# Mutating a nanobody against a bacterial DUF4258 domain-containing protein

Target, a bacterial DUF4258 domain-containing protein: MQNRHNNLPIMFSSHAKDSMRKRGADEGDIIKTIQQSQWQEAKEGRFEAKLDFPYNKDWNKKHYSTKQVNPVFVIEQGRVVVITVYVFYFN

Starting nanobody, numbered sequentially along the chain: QVQLQESGGGLVQPGGSLRLSCAASGDVSSILLMGWYRQSPGKQRELVATITGGGVTDHVYSVKGRFTISRENAKNAWYLQMNSLKPEDTGVYYCHAILRRGIQSWGQGTQVTVSS

Co-folded model of the target and the binder:
């Protein structure tokens, strides 16, 4: 058996997909956030990660320079299962 | 990097008990989730139980009520208490850690054999 620095497979729940659409995050944003950011333990055995992206666009008719993507996920059966995502827009 | 070392495997009669231990060394503060997996010959490795850094445990249905995962923070050690063992519990048991950024570490495995 070898110790490896591998990325776990990432799956998205139906609720996560709805949240992504509503809040302006795609799968690539979430995958990058999970793979490139430190994970923090949240409540009830959940985990989260955060990553800031350059945005420089309008969201809901207001301009923002930055979009932060904040997935909440669990580890089940050796997989990351994304339960929901929060997205924050700011300057 | 984290290194994991299992111990406590062996031969036991059906109905008996074993306690597996997993000692962790290296960057142990980066561990977010510890788990035990098992593998019978010719089969895929399957999850048995997990415990988070915050102490939240989960056990697969086939072992609930018989197996208990736990940890001893002072020793950087994790345990799997296995009671009421059955022949189908036979396999190689692996300690597994998920570190920050989803990095995984595996132990070498310890054999558990449940037989008359």
């Amino acid at each position: 058996m070898q110790n490896r620095h591998n990325n776990l497979p990432i799956m998205f729940s139906s609720h996560a997909k709805d949240s992504m659409r509503k809040r302006g995050a795609d799968e690539g944003d979430i995958i990058k956030t999970i793979q490139q950011s430190q994970w923090q333990e949240a409540k009830e055995g959940r985990f989260e990660a955060k990553l800031d992206f350059p945005y420089n666009k309008d969201w809901n008719k207001k301009h923002y320079s930055t979009k932060q993507v904040n997935p909440v996920f669990v580890i089940e059966q050796g997989r990351v299962v994304v339960i929901t995502v929060y997205v924050f827009y700011f300057n | 990097q984290v290194q994991l070392q299992e111990s406590g495997g062996g031969l036991v009669q059906p109905g008996g008990s074993l306690r597996l231990s997993c000692a962790a060394s290296g960057d142990v503060s980066s561990i977010l989730l510890m788990g035990w997996y098992r593998q019978s010959p010719g089969k895929q490795r399957e999850l048995v139980a997990t415990i988070t850094g915050g102490g939240v445990t989960d056990h697969v249905y086939s072992v609930k009520g018989r197996f208990t995962i736990s940890r001893e923070n002072a020793k950087n050690a994790w345990y799997l208490q296995m009671n009421s063992l059955k022949p189908e519990d036979t396999g190689v048991y692996y300690c597994h850690a998920i570190l920050r950024r989803g990095i995984q570490s595996w132990g070498q495995g310890t054999q558990v054999t449940v037989s008359s």

All structures and binding outcomes here are predictions drawn from computer models, not measurements.

1. Gly53Arg/Arg101Met was predicted to leave binding about level with the starting nanobody, which served as the reference. In CDR2, Gly53 had made a backbone hydrogen bond to target Glu41, but arginine only grazed that residue despite their opposite charges. In CDR3, Met101 traded the arginine's hydrogen bond to the backbone of target Gln36 for packing on Ser37 and Gln38. New contacts elsewhere, including a backbone pairing of nanobody Arg100 with target Trp39, may have offset the losses.

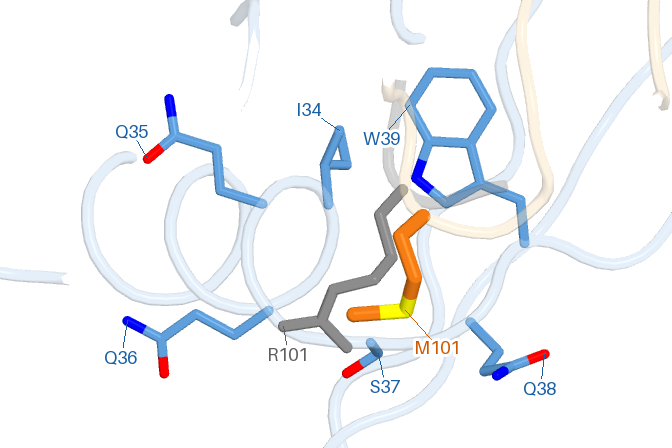
Arg101Met near target Gln36, Ser37 and Gln38, with the old side chain gray, the new one orange and target residues blue. In every panel, a dashed line is a polar contact in that particular model; the text counts only contacts that most of the models share.

2. Val56Ala/Arg101Gly/Gly102Val made little difference to expected affinity. Shortening CDR2's Val56 loosened its packing on target Gly45, Gly101 gave up the bond to Gln36, and Val102 only brushed the target. The nanobody shifted, and its Asp58 and His59 formed hydrogen bonds with target Gln77, perhaps in compensation. The reference stayed.

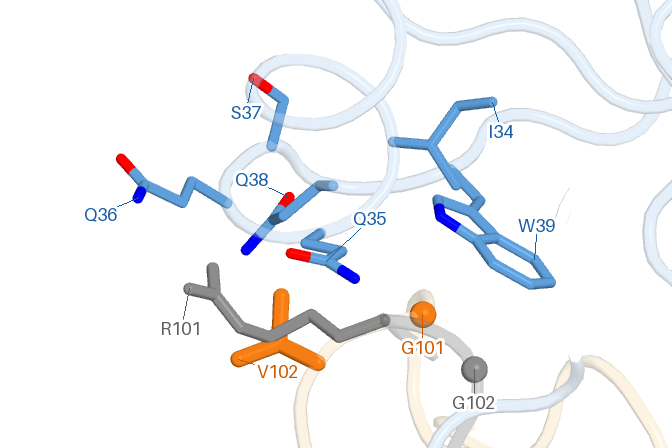
Arg101Gly/Gly102Val beside the target stretch from Ile34 to Trp39.

3. Leu32Pro/Ile98Thr was predicted to impair binding. CDR1's Leu32 had rested on target Trp39 and Phe47, and CDR3's Ile98 on Trp39 and Ile75. The mutant could not be placed reliably. Proline constrains the backbone and threonine is smaller and more polar than isoleucine, so either could have spoiled the fit to this hydrophobic patch.

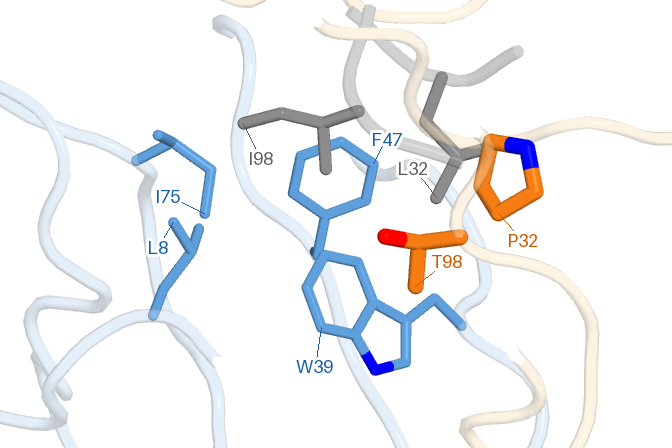
Leu32Pro/Ile98Thr with target Leu8, Trp39, Phe47 and Ile75.

4. Leu33Ile/Arg101Ser was expected to reduce affinity, and its position on the target was uncertain. Leu33, in CDR1, had packed on the target's strand residues Phe47 and Ile75. Since earlier mutants had tolerated losing Arg101, suspicion fell on isoleucine, which branches closer to the backbone than leucine, although neither mutation was tested alone.

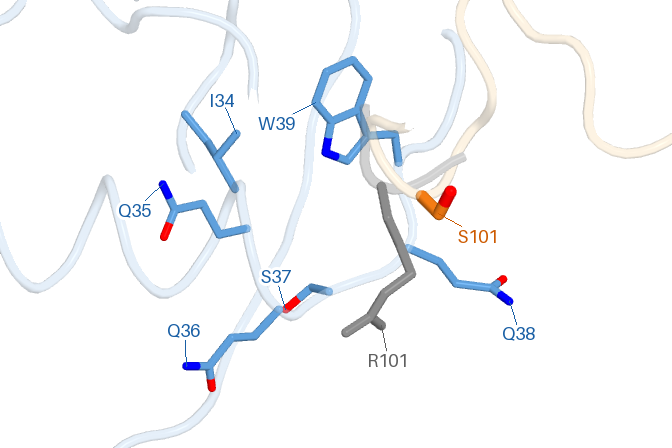
Arg101Ser, laid onto the reference's pose, near target Gln36, Ser37 and Gln38.

5. With Arg101Leu/Ser105Gln, predicted binding was essentially unchanged and the reference was retained. Leucine's side chain could not reproduce Arg101's hydrogen bond to target Gln36, while Ser105, also in CDR3, had had no stable contact to lose. The modeled arrangement was unreliable, so contacts could not explain the tie.

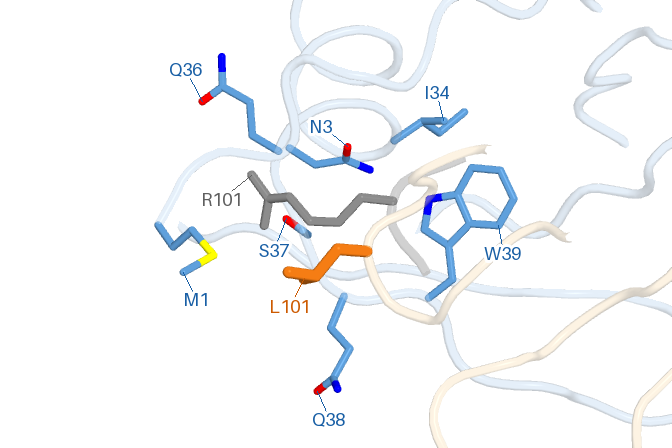
Arg101Leu with target residues including Gln36, Ser37 and Trp39.

6. Thr52Ile/Gly53Asn/Ile103Leu lowered the expected affinity. CDR2's Thr52 and Gly53 had both hydrogen-bonded to target Glu41, whereas CDR3's Ile103 had merely skimmed Arg4. No trustworthy pose emerged. Isoleucine lacks threonine's hydroxyl, making a lost bond to the glutamate one plausible cause.

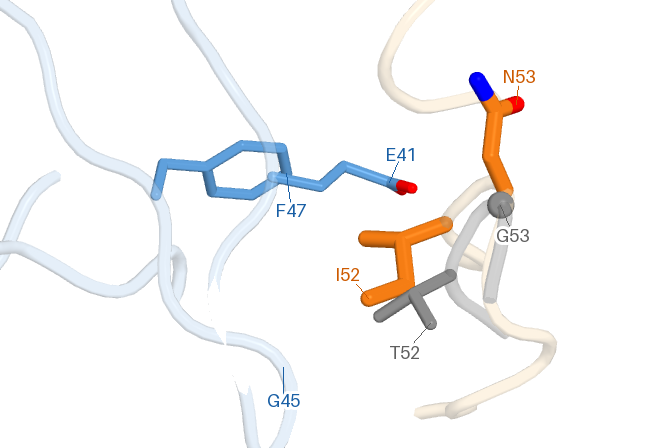
Thr52Ile/Gly53Asn with target Glu41, Gly45 and Phe47.

7. Leu33Tyr/Gly54Asp was predicted to weaken binding, and the model did not settle on a convincing complex. Tyrosine may have been too bulky for Leu33's place against target Phe47 and Ile75. Aspartate, meanwhile, put a negative charge where CDR2's Gly54 had bonded through its backbone to target Glu41, inviting repulsion.

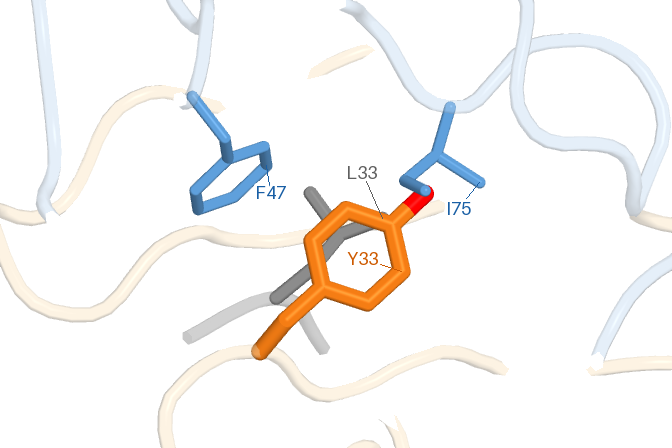
Leu33Tyr beside target Phe47 and Ile75.

8. For Thr52Tyr/Ile103Val, expected affinity fell, again without a dependable pose. Ile103 had had little contact with target Arg4 to give up, so the loss of Thr52's hydrogen bond to Glu41 seemed the likelier cause. Tyrosine also carries a hydroxyl, but holds it much farther from the backbone.

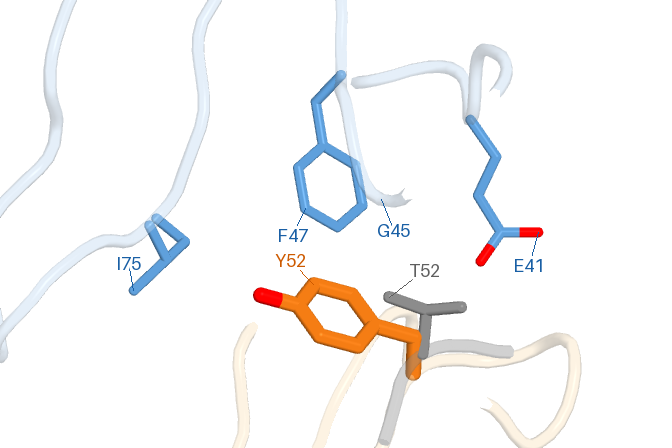
Thr52Tyr among target Glu41, Gly45, Phe47 and Ile75.

9. Leu32Ile/Ile103Ser neither improved nor impaired predicted binding appreciably. Ile32 kept the packing on target Trp39 and Phe47 and added Gln40, suggesting that this site could accept another aliphatic shape. Ser103 lost the faint contact with Arg4. The pose shifted, bringing nanobody Val60 onto target Gln77 and taking Gln104 off Leu8, and the reference remained in place.

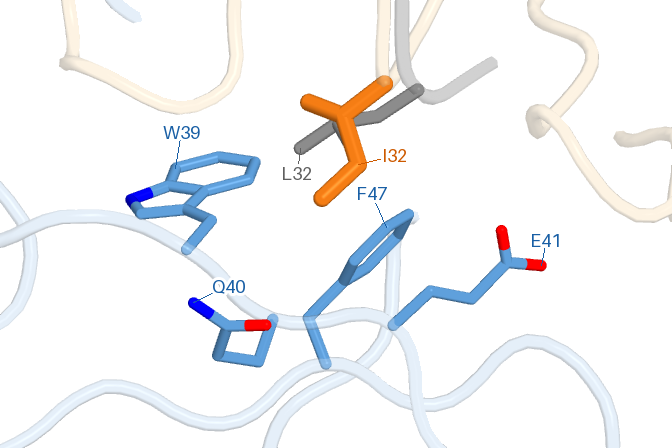
Leu32Ile with target Trp39, Gln40, Glu41 and Phe47.

10. Arg100Lys/Ile103Leu was expected to reduce affinity. CDR3's Arg100 had hydrogen-bonded to the backbone of target Trp39. Lysine preserves the charge but lacks arginine's reach and broad hydrogen-bonding group, which may have mattered. However, the mutant's placement was doubtful, and Leu103 had also appeared in mutant 6, so it could not be cleared.

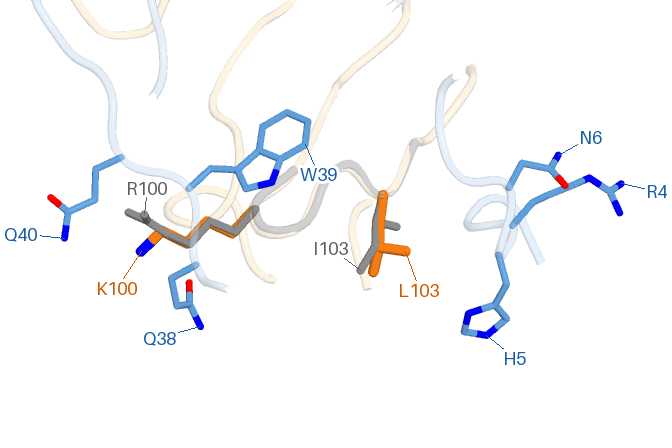
Arg100Lys/Ile103Leu with target Arg4, Asn6, Gln38 and Trp39.

11. Gly53Tyr/Leu99Ser left predicted binding much as it was, and was not carried forward. Like arginine earlier, Tyr53 lost the backbone bond to target Glu41 and made only glancing contact, suggesting that this bond was dispensable. In CDR3, Ser99 lightly touched target Trp39, where leucine had made no lasting contact.

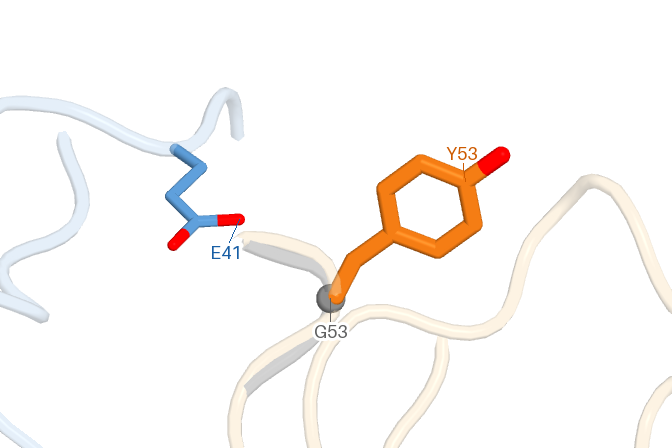
Gly53Tyr next to target Glu41.

12. Gly54Ala/Gly102Asp was predicted to impair binding. Gly54 had bonded to target Glu41, and Gly102 had lain loosely against Asn6 and Trp39. Replacing glycines restricts a loop's shapes, and aspartate might have been unwelcome near the tryptophan, but with no reliable pose the cause stayed open.

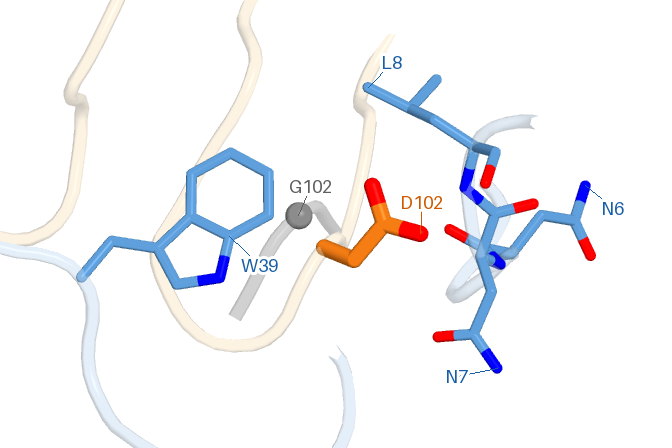
Gly102Asp, laid onto the reference's pose, near target Asn6, Leu8 and Trp39.

13. Asp58Thr/Ile103Phe/Ser105Asp was predicted to improve binding and became the new reference. Phe103 packed on target Arg4, which isoleucine had only skimmed, and the previously idle position 105 now formed a salt bridge with that arginine. Nanobody Gln1 packed there too. An aromatic ring and a carboxylate both suit arginine's flat, positive end, which probably explained the gain, though their shares could not be separated. Position 58, in CDR2, had no steady contact before or after.

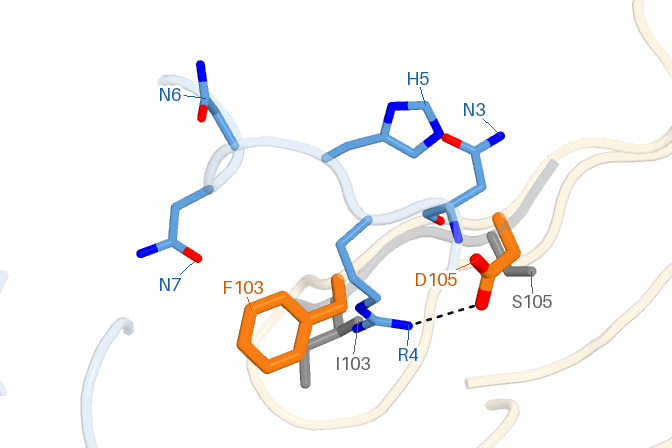
Ile103Phe/Ser105Asp with the target stretch from Asn3 to Asn7, including Arg4.

14. Ile98Leu/Gly102Arg was expected to reduce affinity relative to the new reference. Leu98 kept the packing on target Trp39 and added Asn6 and Ile75. Where glycine had hardly touched the target, Arg102 hydrogen-bonded to the backbones of Asn6 and Gln35 and packed on Gln35 and Trp39. Nanobody Arg101 lost its packing on Ser37, but the otherwise richer contacts did not account for the decline.

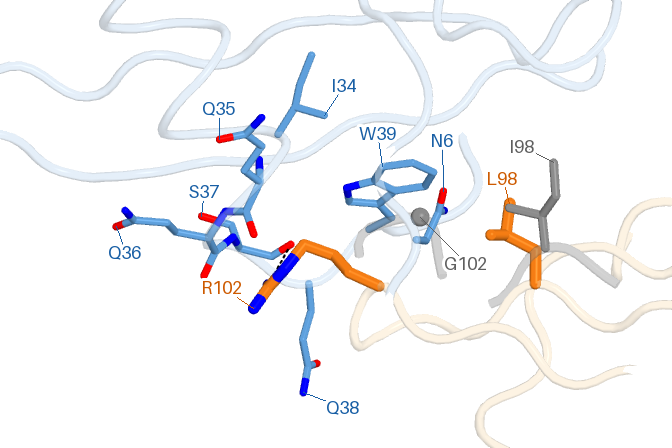
Ile98Leu/Gly102Arg with target Asn6, Gln35 and Trp39.

15. Leu33Asn/Gly53Ser/Gly102Arg was predicted to impair binding severely, and gave no credible pose. Asparagine put a polar amide where Leu33 had met hydrophobic Phe47 and Ile75 on the target, a likely mismatch. Ser53 may also have disturbed the backbone bond to Glu41, and Arg102 had already featured in an unfavorable mutant, so the blame could have been shared.

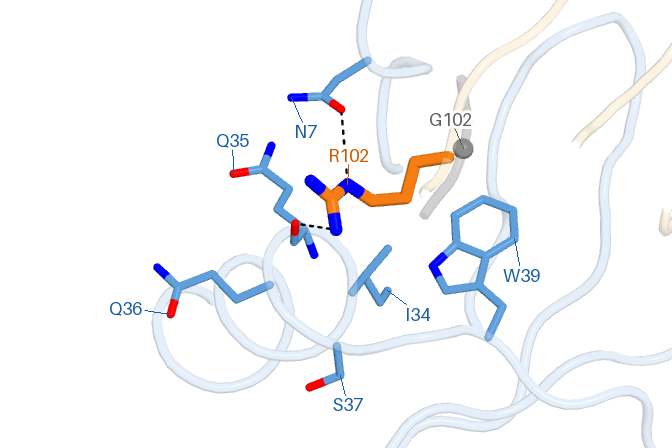
Gly102Arg near target Asn7, Gln35, Gln36 and Trp39.

16. Leu32Met/Gly54Arg was expected to enhance affinity greatly and replaced the reference. Flexible Met32 retained the packing on target Trp39 and Phe47 and extended it to Gln40. Arg54 kept glycine's backbone bond to target Glu41, added a hydrogen bond to that residue's backbone and packed against it, although no salt bridge appeared. Nanobody Thr52 also gained packing on Phe47. Because Ile32 had reached Gln40 without a net benefit in mutant 9, the fuller grip on Glu41 was an attractive explanation, but neither mutation was isolated.

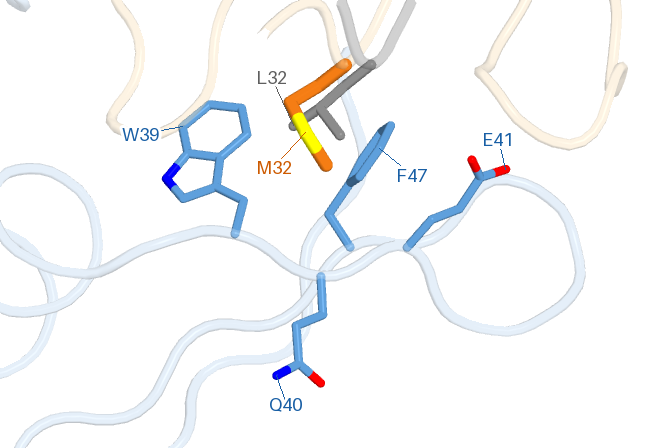
Leu32Met with target Trp39, Gln40, Glu41 and Phe47.

Mutant 16 was the best design overall. It carried Leu32Met/Gly54Arg/Asp58Thr/Ile103Phe/Ser105Asp, had a confidently modeled interface and was predicted to bind far better than the starting nanobody.

Final sequence: QVQLQESGGGLVQPGGSLRLSCAASGDVSSIMLMGWYRQSPGKQRELVATITGRGVTTHVYSVKGRFTISRENAKNAWYLQMNSLKPEDTGVYYCHAILRRGFQDWGQGTQVTVSS

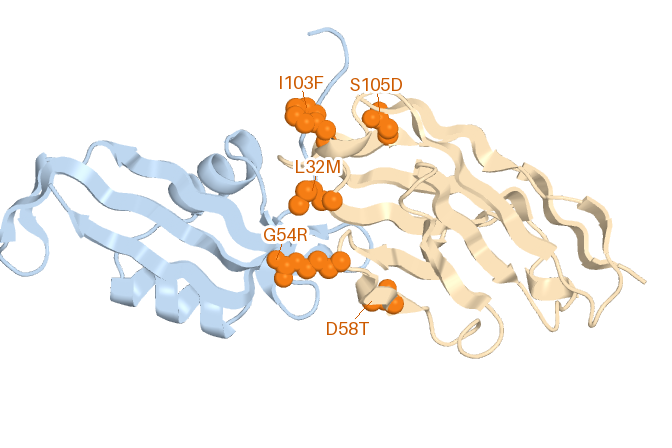
The final complex, with the target pale blue, the nanobody pale orange and side chains that differ from the start shown as orange spheres.

The predictions favored a binder that engaged three parts of this target, with the caveat that every mutation was tested in combination. The hydrophobic patch of Trp39, Phe47 and Ile75 suited nonpolar side chains: methionine at nanobody position 32, leucine at 33 and isoleucine at 98. Target Glu41 suited hydrogen bonding from CDR2, with threonine at 52, the backbone of Gly53 and arginine at 54. Target Arg4 suited an aromatic ring at 103 together with an acidic side chain at 105. Positions 53 and 101 tolerated some very different residues without a net gain.

The predictions argued against replacing Leu33, Thr52 or Ile98, even with close relatives, since every mutant that did so fared worse. Proline at 32, aspartate or alanine at 54, lysine at 100, and either aspartate or arginine at 102 also appeared only in mutants expected to bind more weakly. What the models favored was preserving the hydrophobic fit while building on the contacts with Glu41 and Arg4.